Substitutions in an antibody against an Armillaria methyltransferase

A histidine on one of the target's helices stands out at this site, its ring offering both a packing surface and a hydrogen-bonding partner. The target is an S-adenosyl-L-methionine-dependent methyltransferase from Armillaria, possibly just one domain of it, and the binder is an antibody Fv. Nothing here is measured in a lab: every structure and every outcome is a computed prediction.

Here is the target: MDSIDFARLVLEQLHFAPPTTSLFDKTALGNMEILELGAGTGLLSIALSTWVKNYTVTDIHEILPLLEKNILLNYAGSTDTTNISIAELDWLSLHATPAKQRSRLFQFPAVDLVFVVDCIYHPSLMPALVDTIDYLSTPGRTTVTVVVELRDEDAVRVFLELWLGTPDWEIWRIGRSNGLPRPYVIWVGRKVDGGNRQGSDYEGKA

And here is the starting antibody: VH: EVQLVESGGGLVQPGGSLRLSCAASGFNINIDYMSWVRQAPGKGLEWVATIIGYRGRTYYLDSVKGRFTISRDSSKNTLYLQMNSLRAEDTAVYYCAPISAAPMDYWGQGTLVTVSS VL: DIQMTQSPSSLSASVGDRVTITCKASQNIDQFLAWYQQKPGKAPKTLIYLASNLLTGVPSRFSGSGSGTDFTLTISSLQPEDFATYFCLQVYSLRPTFGQGTKVEIK

Predicted structure:
Amino acid sequence: MDSIDFARLVLEQLHFAPPTTSLFDKTALGNMEILELGAGTGLLSIALSTWVKNYTVTDIHEILPLLEKNILLNYAGSTDTTNISIAELDWLSLHATPAKQRSRLFQFPAVDLVFVVDCIYHPSLMPALVDTIDYLSTPGRTTVTVVVELRDEDAVRVFLELWLGTPDWEIWRIGRSNGLPRPYVIWVGRKVDGGNRQGSDYEGKA
Amino acid sequence: EVQLVESGGGLVQPGGSLRLSCAASGFNINIDYMSWVRQAPGKGLEWVATIIGYRGRTYYLDSVKGRFTISRDSSKNTLYLQMNSLRAEDTAVYYCAPISAAPMDYWGQGTLVTVSS
Amino acid sequence: DIQMTQSPSSLSASVGDRVTITCKASQNIDQFLAWYQQKPGKAPKTLIYLASNLLTGVPSRFSGSGSGTDFTLTISSLQPEDFATYFCLQVYSLRPTFGQGTKVEIK
């Protein structure tokens, strides 16, 4: 249900809000490559696809048939022109894969925006989720939007502690100016170009 | 190639102290739940302690809380277990491993701690 | 803490037998359960993660099923190298807990 609420918020901002109060720059969206982690039903991709250049939805193997069905139903009769791609991405498999092998086994285009909506529900998944976010993000290019309903305080705490500890990220919380999403919190992170601007204690570890 | 190597075990009298080390290579110990798991002779596996996140939030088995301290040195990619006020029931082989939902099959060989008069 | 209860504590079986080991959680853990194999004097090895997913390199005769509170590890045709002790582990909470183990012995 969280993806429905976030999709509604985004659509309201794209159609009605002035650029100065929107989460997204409407004029820039048309050139963006977007990837969604844990896309579930695919509702957000369906809502946003006409605004963006390309949209890749990802989930585990077992969810892909649902994504395919929902996308096809919402683009019936025009399907050859959809800019939504469906791909398998299992965070646990990626996390368990040695770094040297990841670029061969987990091939995705460089992206401008990563959506992580309603994905923070179990603490034991959070190392894999953070690792996946970091892997998919291109320094100096990728921004990540994380939307969570505060249901599991431990999962959220672990996620933030791991993400904040990950080198080369600038992370901030979206304030009340985007409405009052009472069960929702939004974090935005941007992967910065390499180097050590974040302080020496956060340099990468091998 | 990922390796975890435990060390620091040995024979100690009740009430004594030991510090175990787990040196990791090929694997960043800061991004996952890093745990100590022990196994008493002829017994099952028992989770002992976990450290997670850059700030090092920790969790302990109730029977070791206040006596054992899990920590790490990120610059050496090494996990530690400081064991104080040791008791006979702490006698076990101690393993380090990442313990989460991910299928991380990285276990060290274990280091034996014997607490005996 | 979440208690994990394995059944049986031990069993005897012949090569070729179908073996079933169960693990019951004291509360809902969704699918956040792993199965481990341990041979004497060795560290544990991961067989199954998230209740049903085989680790790469694990023979297909191993399978896992269940969610919620009731979980099963099955070996469809026991081989000589499968005589070992098997443990379940919940990774749902921040304080993971093992089952007490099931020793599989040759008959």

Our histidine is H95. Numbering runs sequentially along each chain, with no antibody scheme, and residues without a heavy-chain or light-chain label belong to the target. We compare each mutant with the parent, the best design so far.

We begin with heavy-chain Y33K plus light-chain F32E+Y49F. In the parent, the heavy-chain tyrosine hydrogen-bonds to the P123 backbone and lies against P123, S124 and P127. The phenylalanine covers H122 and L125, and the light-chain tyrosine meets L92. Predicted binding is far weaker, with no reliable placement on the target. Putting charges against this largely nonpolar surface is a plausible cause.

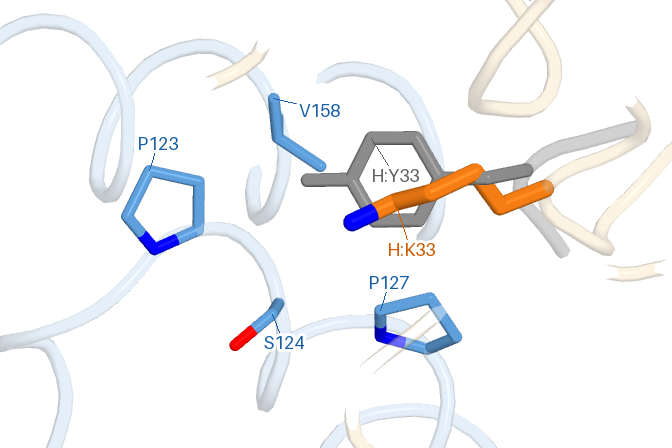
Heavy-chain Y33K, laid onto the parent's pose near P123, S124 and P127, with the old side chain gray, the new one orange and target residues blue. In every panel, a dashed line is a polar contact in that particular model; the discussion ignores those that don't recur across predictions.

Now take heavy-chain I31M+M104F. The isoleucine, in CDR-H1, rests on V130, and the methionine, in CDR-H3, on H95 and A96. This mutant is predicted to bind more tightly, and it becomes the parent. The new methionine only grazes H95 and P127, while the phenylalanine retains both partners. A rigid ring may suit that helix face better, though either substitution could be responsible.

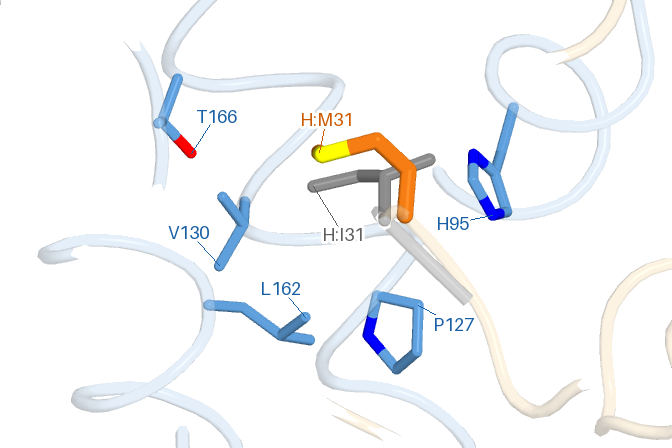
Heavy-chain I31M among H95, P127 and V130.

Next comes heavy-chain N28T+Y54K plus light-chain P96A. Only the tyrosine, in CDR-H2, has a steady contact, with G165. We get weaker predicted binding and keep the parent. The lysine still reaches G165 and the other two still make no steady contact, so the contacts leave the loss unexplained.

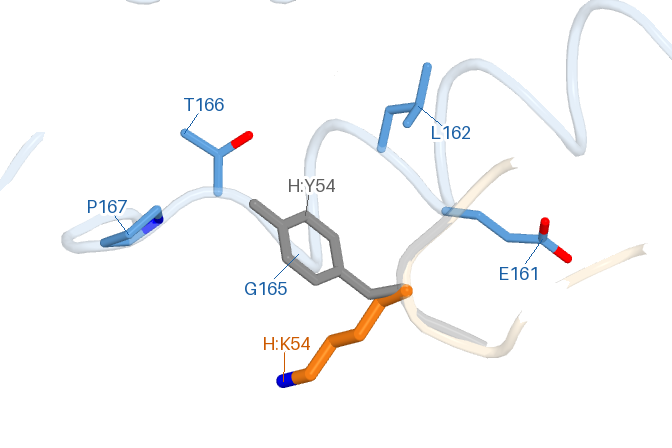
Heavy-chain Y54K near E161, L162 and G165.

Consider heavy-chain N30S+Y33F plus light-chain Y49W. The asparagine brushes L162. The heavy-chain tyrosine bonds to the P123 backbone, and the light-chain tyrosine, a framework residue, bonds to D90 and leans on L92. The result is expected to be a much weaker binder. The antibody shifts, the phenylalanine settles on S124, and neither serine nor tryptophan holds a contact. Grips on L162, E161 and A96 also disappear. Perhaps the lost hydroxyls or the bulkier tryptophan unsettle the pose.

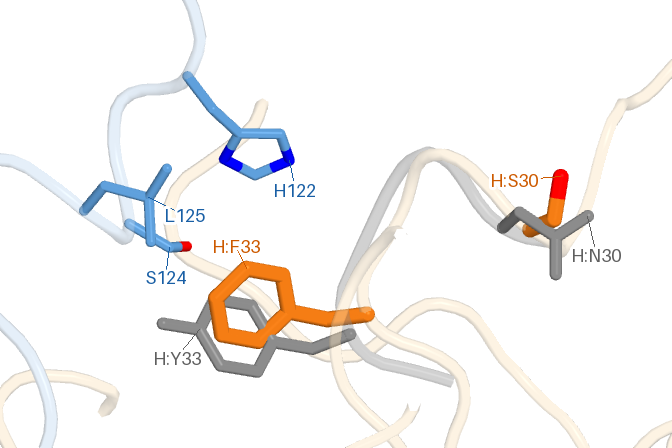
Heavy-chain N30S+Y33F near H122, S124 and L125, with the old binder laid onto the new pose.

Heavy-chain N30R+G53A enlarges two residues that only skim L162. Predicted binding is weaker. The arginine bonds to the G165 backbone and the alanine packs against L162, but heavy-chain D32, Y33 and I52 lose their packing on P127, P123 and L162, respectively. New contacts, it seems, can displace more useful ones.

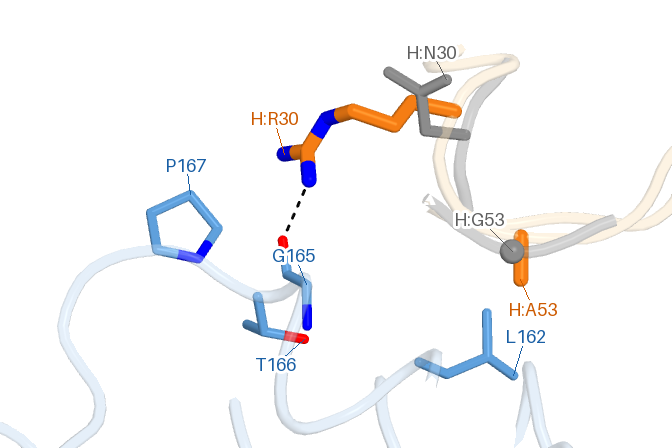
Heavy-chain N30R+G53A beside L162 and G165.

With heavy-chain I52T+G53S plus light-chain F32Y, each position gains a hydroxyl. The isoleucine rests on L162, the glycine just reaches it, and the phenylalanine covers H122 and L125. This mutant is predicted to bind far more weakly. Yet the threonine meets V158 and bonds to E161, the serine touches E161 and L162, and the tyrosine keeps the ring's partners. Burying polar groups may be costly, but the contacts show no clear cause.

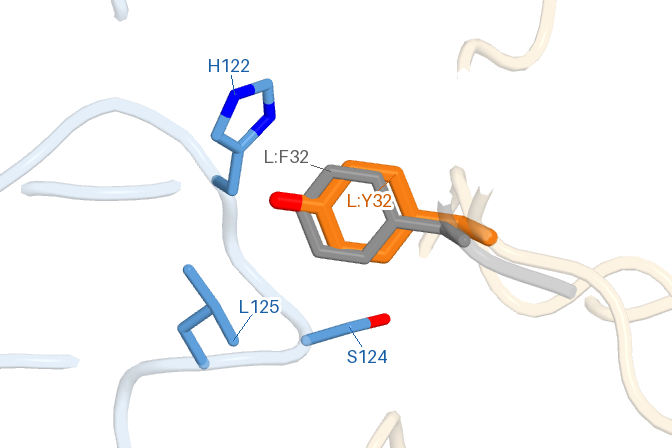
Light-chain F32Y beside H122, S124 and L125.

Turn to heavy-chain D32N+Y33I+A102S. The aspartate bonds to H95, the tyrosine bonds to the P123 backbone, and both lie against P127. The alanine is in faint contact with L92 and H95. Predicted binding is stronger, so we carry all three forward. The asparagine keeps the H95 bond without a charge, the serine adds its own, and the isoleucine stays on P127. Nearby residues pick up T166, V158 and the E161 backbone. So the tyrosine's hydrogen bond is dispensable here, and the gain may come from better pairing with H95 or from the loops resettling.

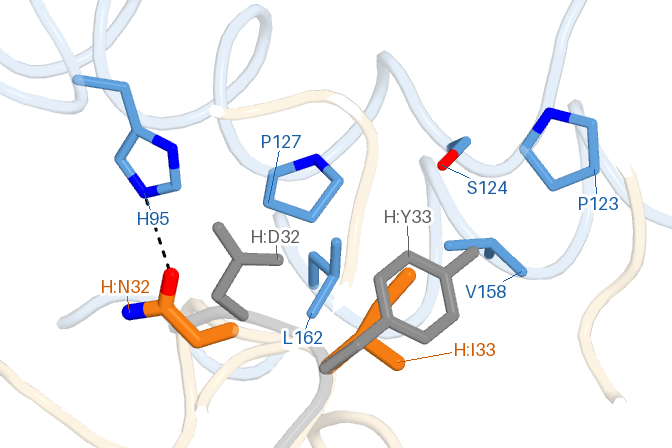
Heavy-chain D32N+Y33I around H95, P123 and P127.

In heavy-chain S100D plus light-chain F32Y, we replace a CDR-H3 serine resting on P127 and the CDR-L1 ring spanning H122, S124 and L125. We expect a far weaker binder, and no trustworthy pose emerges. A carboxylate beside proline is probably unwelcome, but light-chain F32Y has now appeared in two large losses and is also suspect.

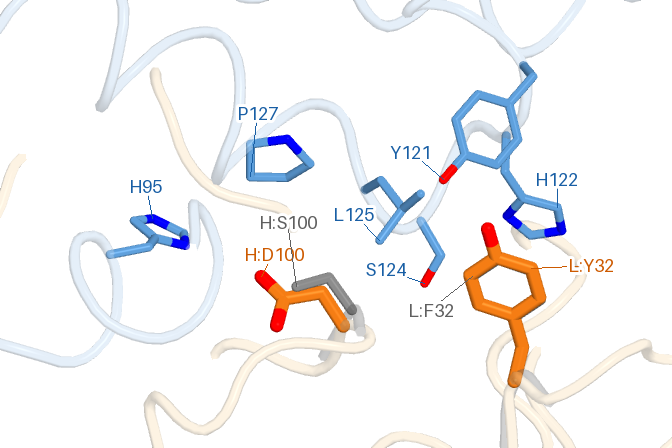
Heavy-chain S100D plus light-chain F32Y, laid onto the parent's pose near H122, L125 and P127.

Heavy-chain S100G plus light-chain F32S+Y92F alters the same two positions, along with a CDR-L3 tyrosine that packs against H122 and bonds to it through its own backbone. Again predicted binding is much weaker and the placement uncertain. Shrinking the first two side chains likely strips away packing from H122 to P127.

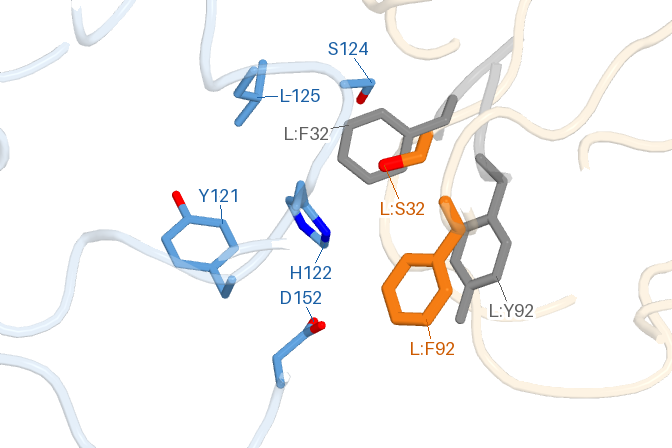
Light-chain F32S+Y92F near H122, S124 and L125.

What about heavy-chain I33L+S102A? The isoleucine sits on P127, and the serine hydrogen-bonds to H95. The mutant is predicted to bind more weakly. Leucine still meets P127, but alanine cannot make the hydrogen bond, and light-chain Y49 slips off L92. This supports a role for the serine hydroxyl without isolating it.

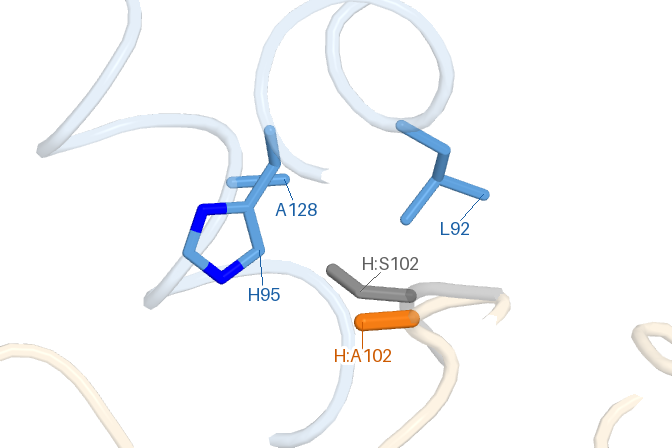
Heavy-chain S102A beside L92 and H95.

Now we have heavy-chain N28Q+M31Y plus light-chain V91H. The asparagine grazes P167, the methionine by now stretches across D131, D134 and T166, and the valine's backbone bonds to S124. Here predicted binding is far weaker. The glutamine has no steady partner, the tyrosine trades the aspartates for P167, and the histidine bonds to S124. Light-chain Y49 again loses L92. The two new rings may be too bulky for these places.

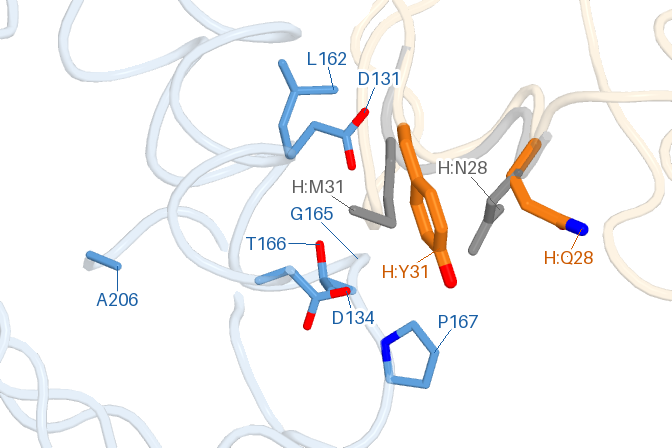
Heavy-chain N28Q+M31Y near D131, D134, T166 and P167.

Look next at heavy-chain N28T+R57D plus light-chain L55Q. The asparagine is barely in reach of P167, and the leucine has no steady partner. The arginine, in CDR-H2, forms a salt bridge with E161 but crowds the like-charged R157. This one is expected to be a stronger binder and takes over as parent. The aspartate reverses the arrangement, pairing with R157 while sitting near E161, and heavy-chain R55 now engages E161. Better charge matching is the likely reason, since the threonine makes only glancing contacts and the glutamine no steady ones.

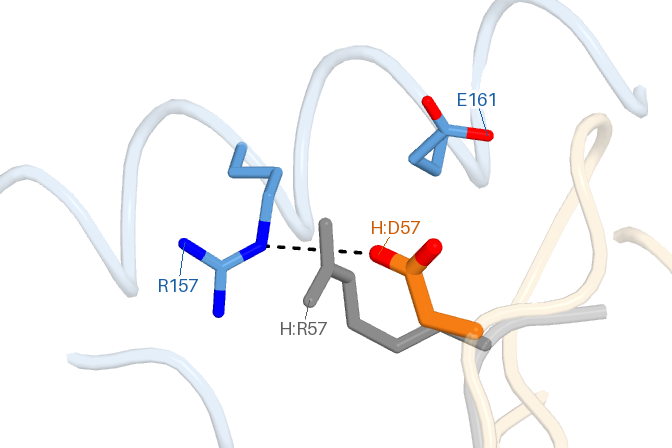
Heavy-chain R57D with R157 and E161.

Heavy-chain N30M+I52V+F104Y changes an asparagine on G165, an isoleucine on V158 and L162, and the phenylalanine on H95 and A96. Predicted binding is weaker. The methionine stays on G165, but the shorter valine loses L162. The tyrosine bonds to H95 and leaves A96, while heavy-chain S102 loses its H95 bond. Apparently one hydrogen bond replaces another, and packing suffers.

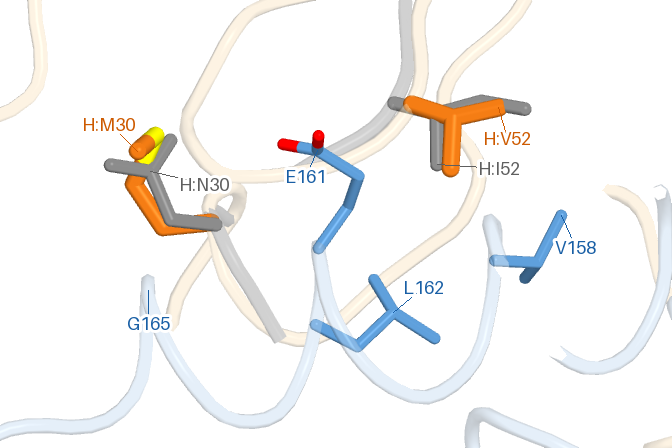
Heavy-chain N30M+I52V near V158, L162 and G165.

Heavy-chain A101F+S102H replaces the alanine whose backbone bonds to S124 and the serine bonded to H95. It is predicted to bind far more weakly, with no dependable pose. Most likely this closely fitted part of CDR-H3 has no room for two rings.

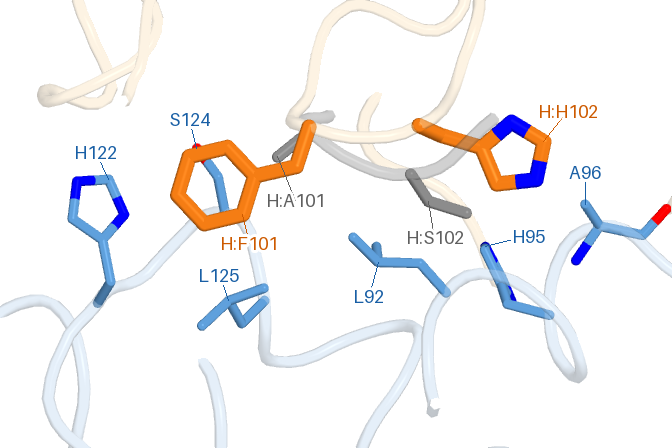
Heavy-chain A101F+S102H among L92, H95 and S124.

The best design overall carries heavy-chain N28T+I31M+D32N+Y33I+R57D+A102S+M104F plus light-chain L55Q. Its interface is modelled with confidence, and its predicted binding is far stronger than at the start.

Here is its sequence: VH: EVQLVESGGGLVQPGGSLRLSCAASGFTINMNIMSWVRQAPGKGLEWVATIIGYRGDTYYLDSVKGRFTISRDSSKNTLYLQMNSLRAEDTAVYYCAPISASPFDYWGQGTLVTVSS VL: DIQMTQSPSSLSASVGDRVTITCKASQNIDQFLAWYQQKPGKAPKTLIYLASNLQTGVPSRFSGSGSGTDFTLTISSLQPEDFATYFCLQVYSLRPTFGQGTKVEIK

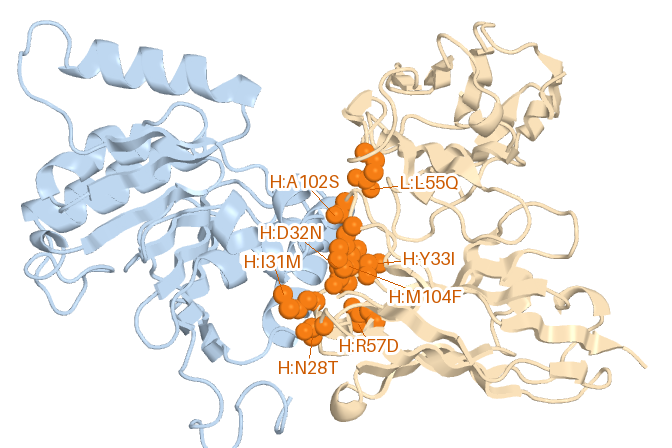
The final complex, with the target pale blue, the binder pale orange and side chains that differ from the start as orange spheres.

So what does this target want, remembering that the substitutions always come in groups? Around H95, the predictions favor compact, neutral hydrogen-bonding partners at heavy-chain 32 and 102, with phenylalanine at heavy-chain 104 covering H95 and A96. They favor small residues at heavy-chain 100 and 101, the latter's backbone meeting S124. Isoleucines at heavy-chain 33 and 52 suit P127 and the V158 and L162 patch, and flexible methionine at heavy-chain 31 reaches D131, D134 and T166. R157 and E161 are best met by opposite charges, at heavy-chain 57 and 55 respectively.

The predictions also favor keeping light-chain F32 over H122 and L125, and light-chain Y49 on L92, since every mutant that alters either fares far worse. They argue against charges on the nonpolar patches, bulk at heavy-chain 101 and 102, and new hydrogen bonds bought at the cost of existing packing.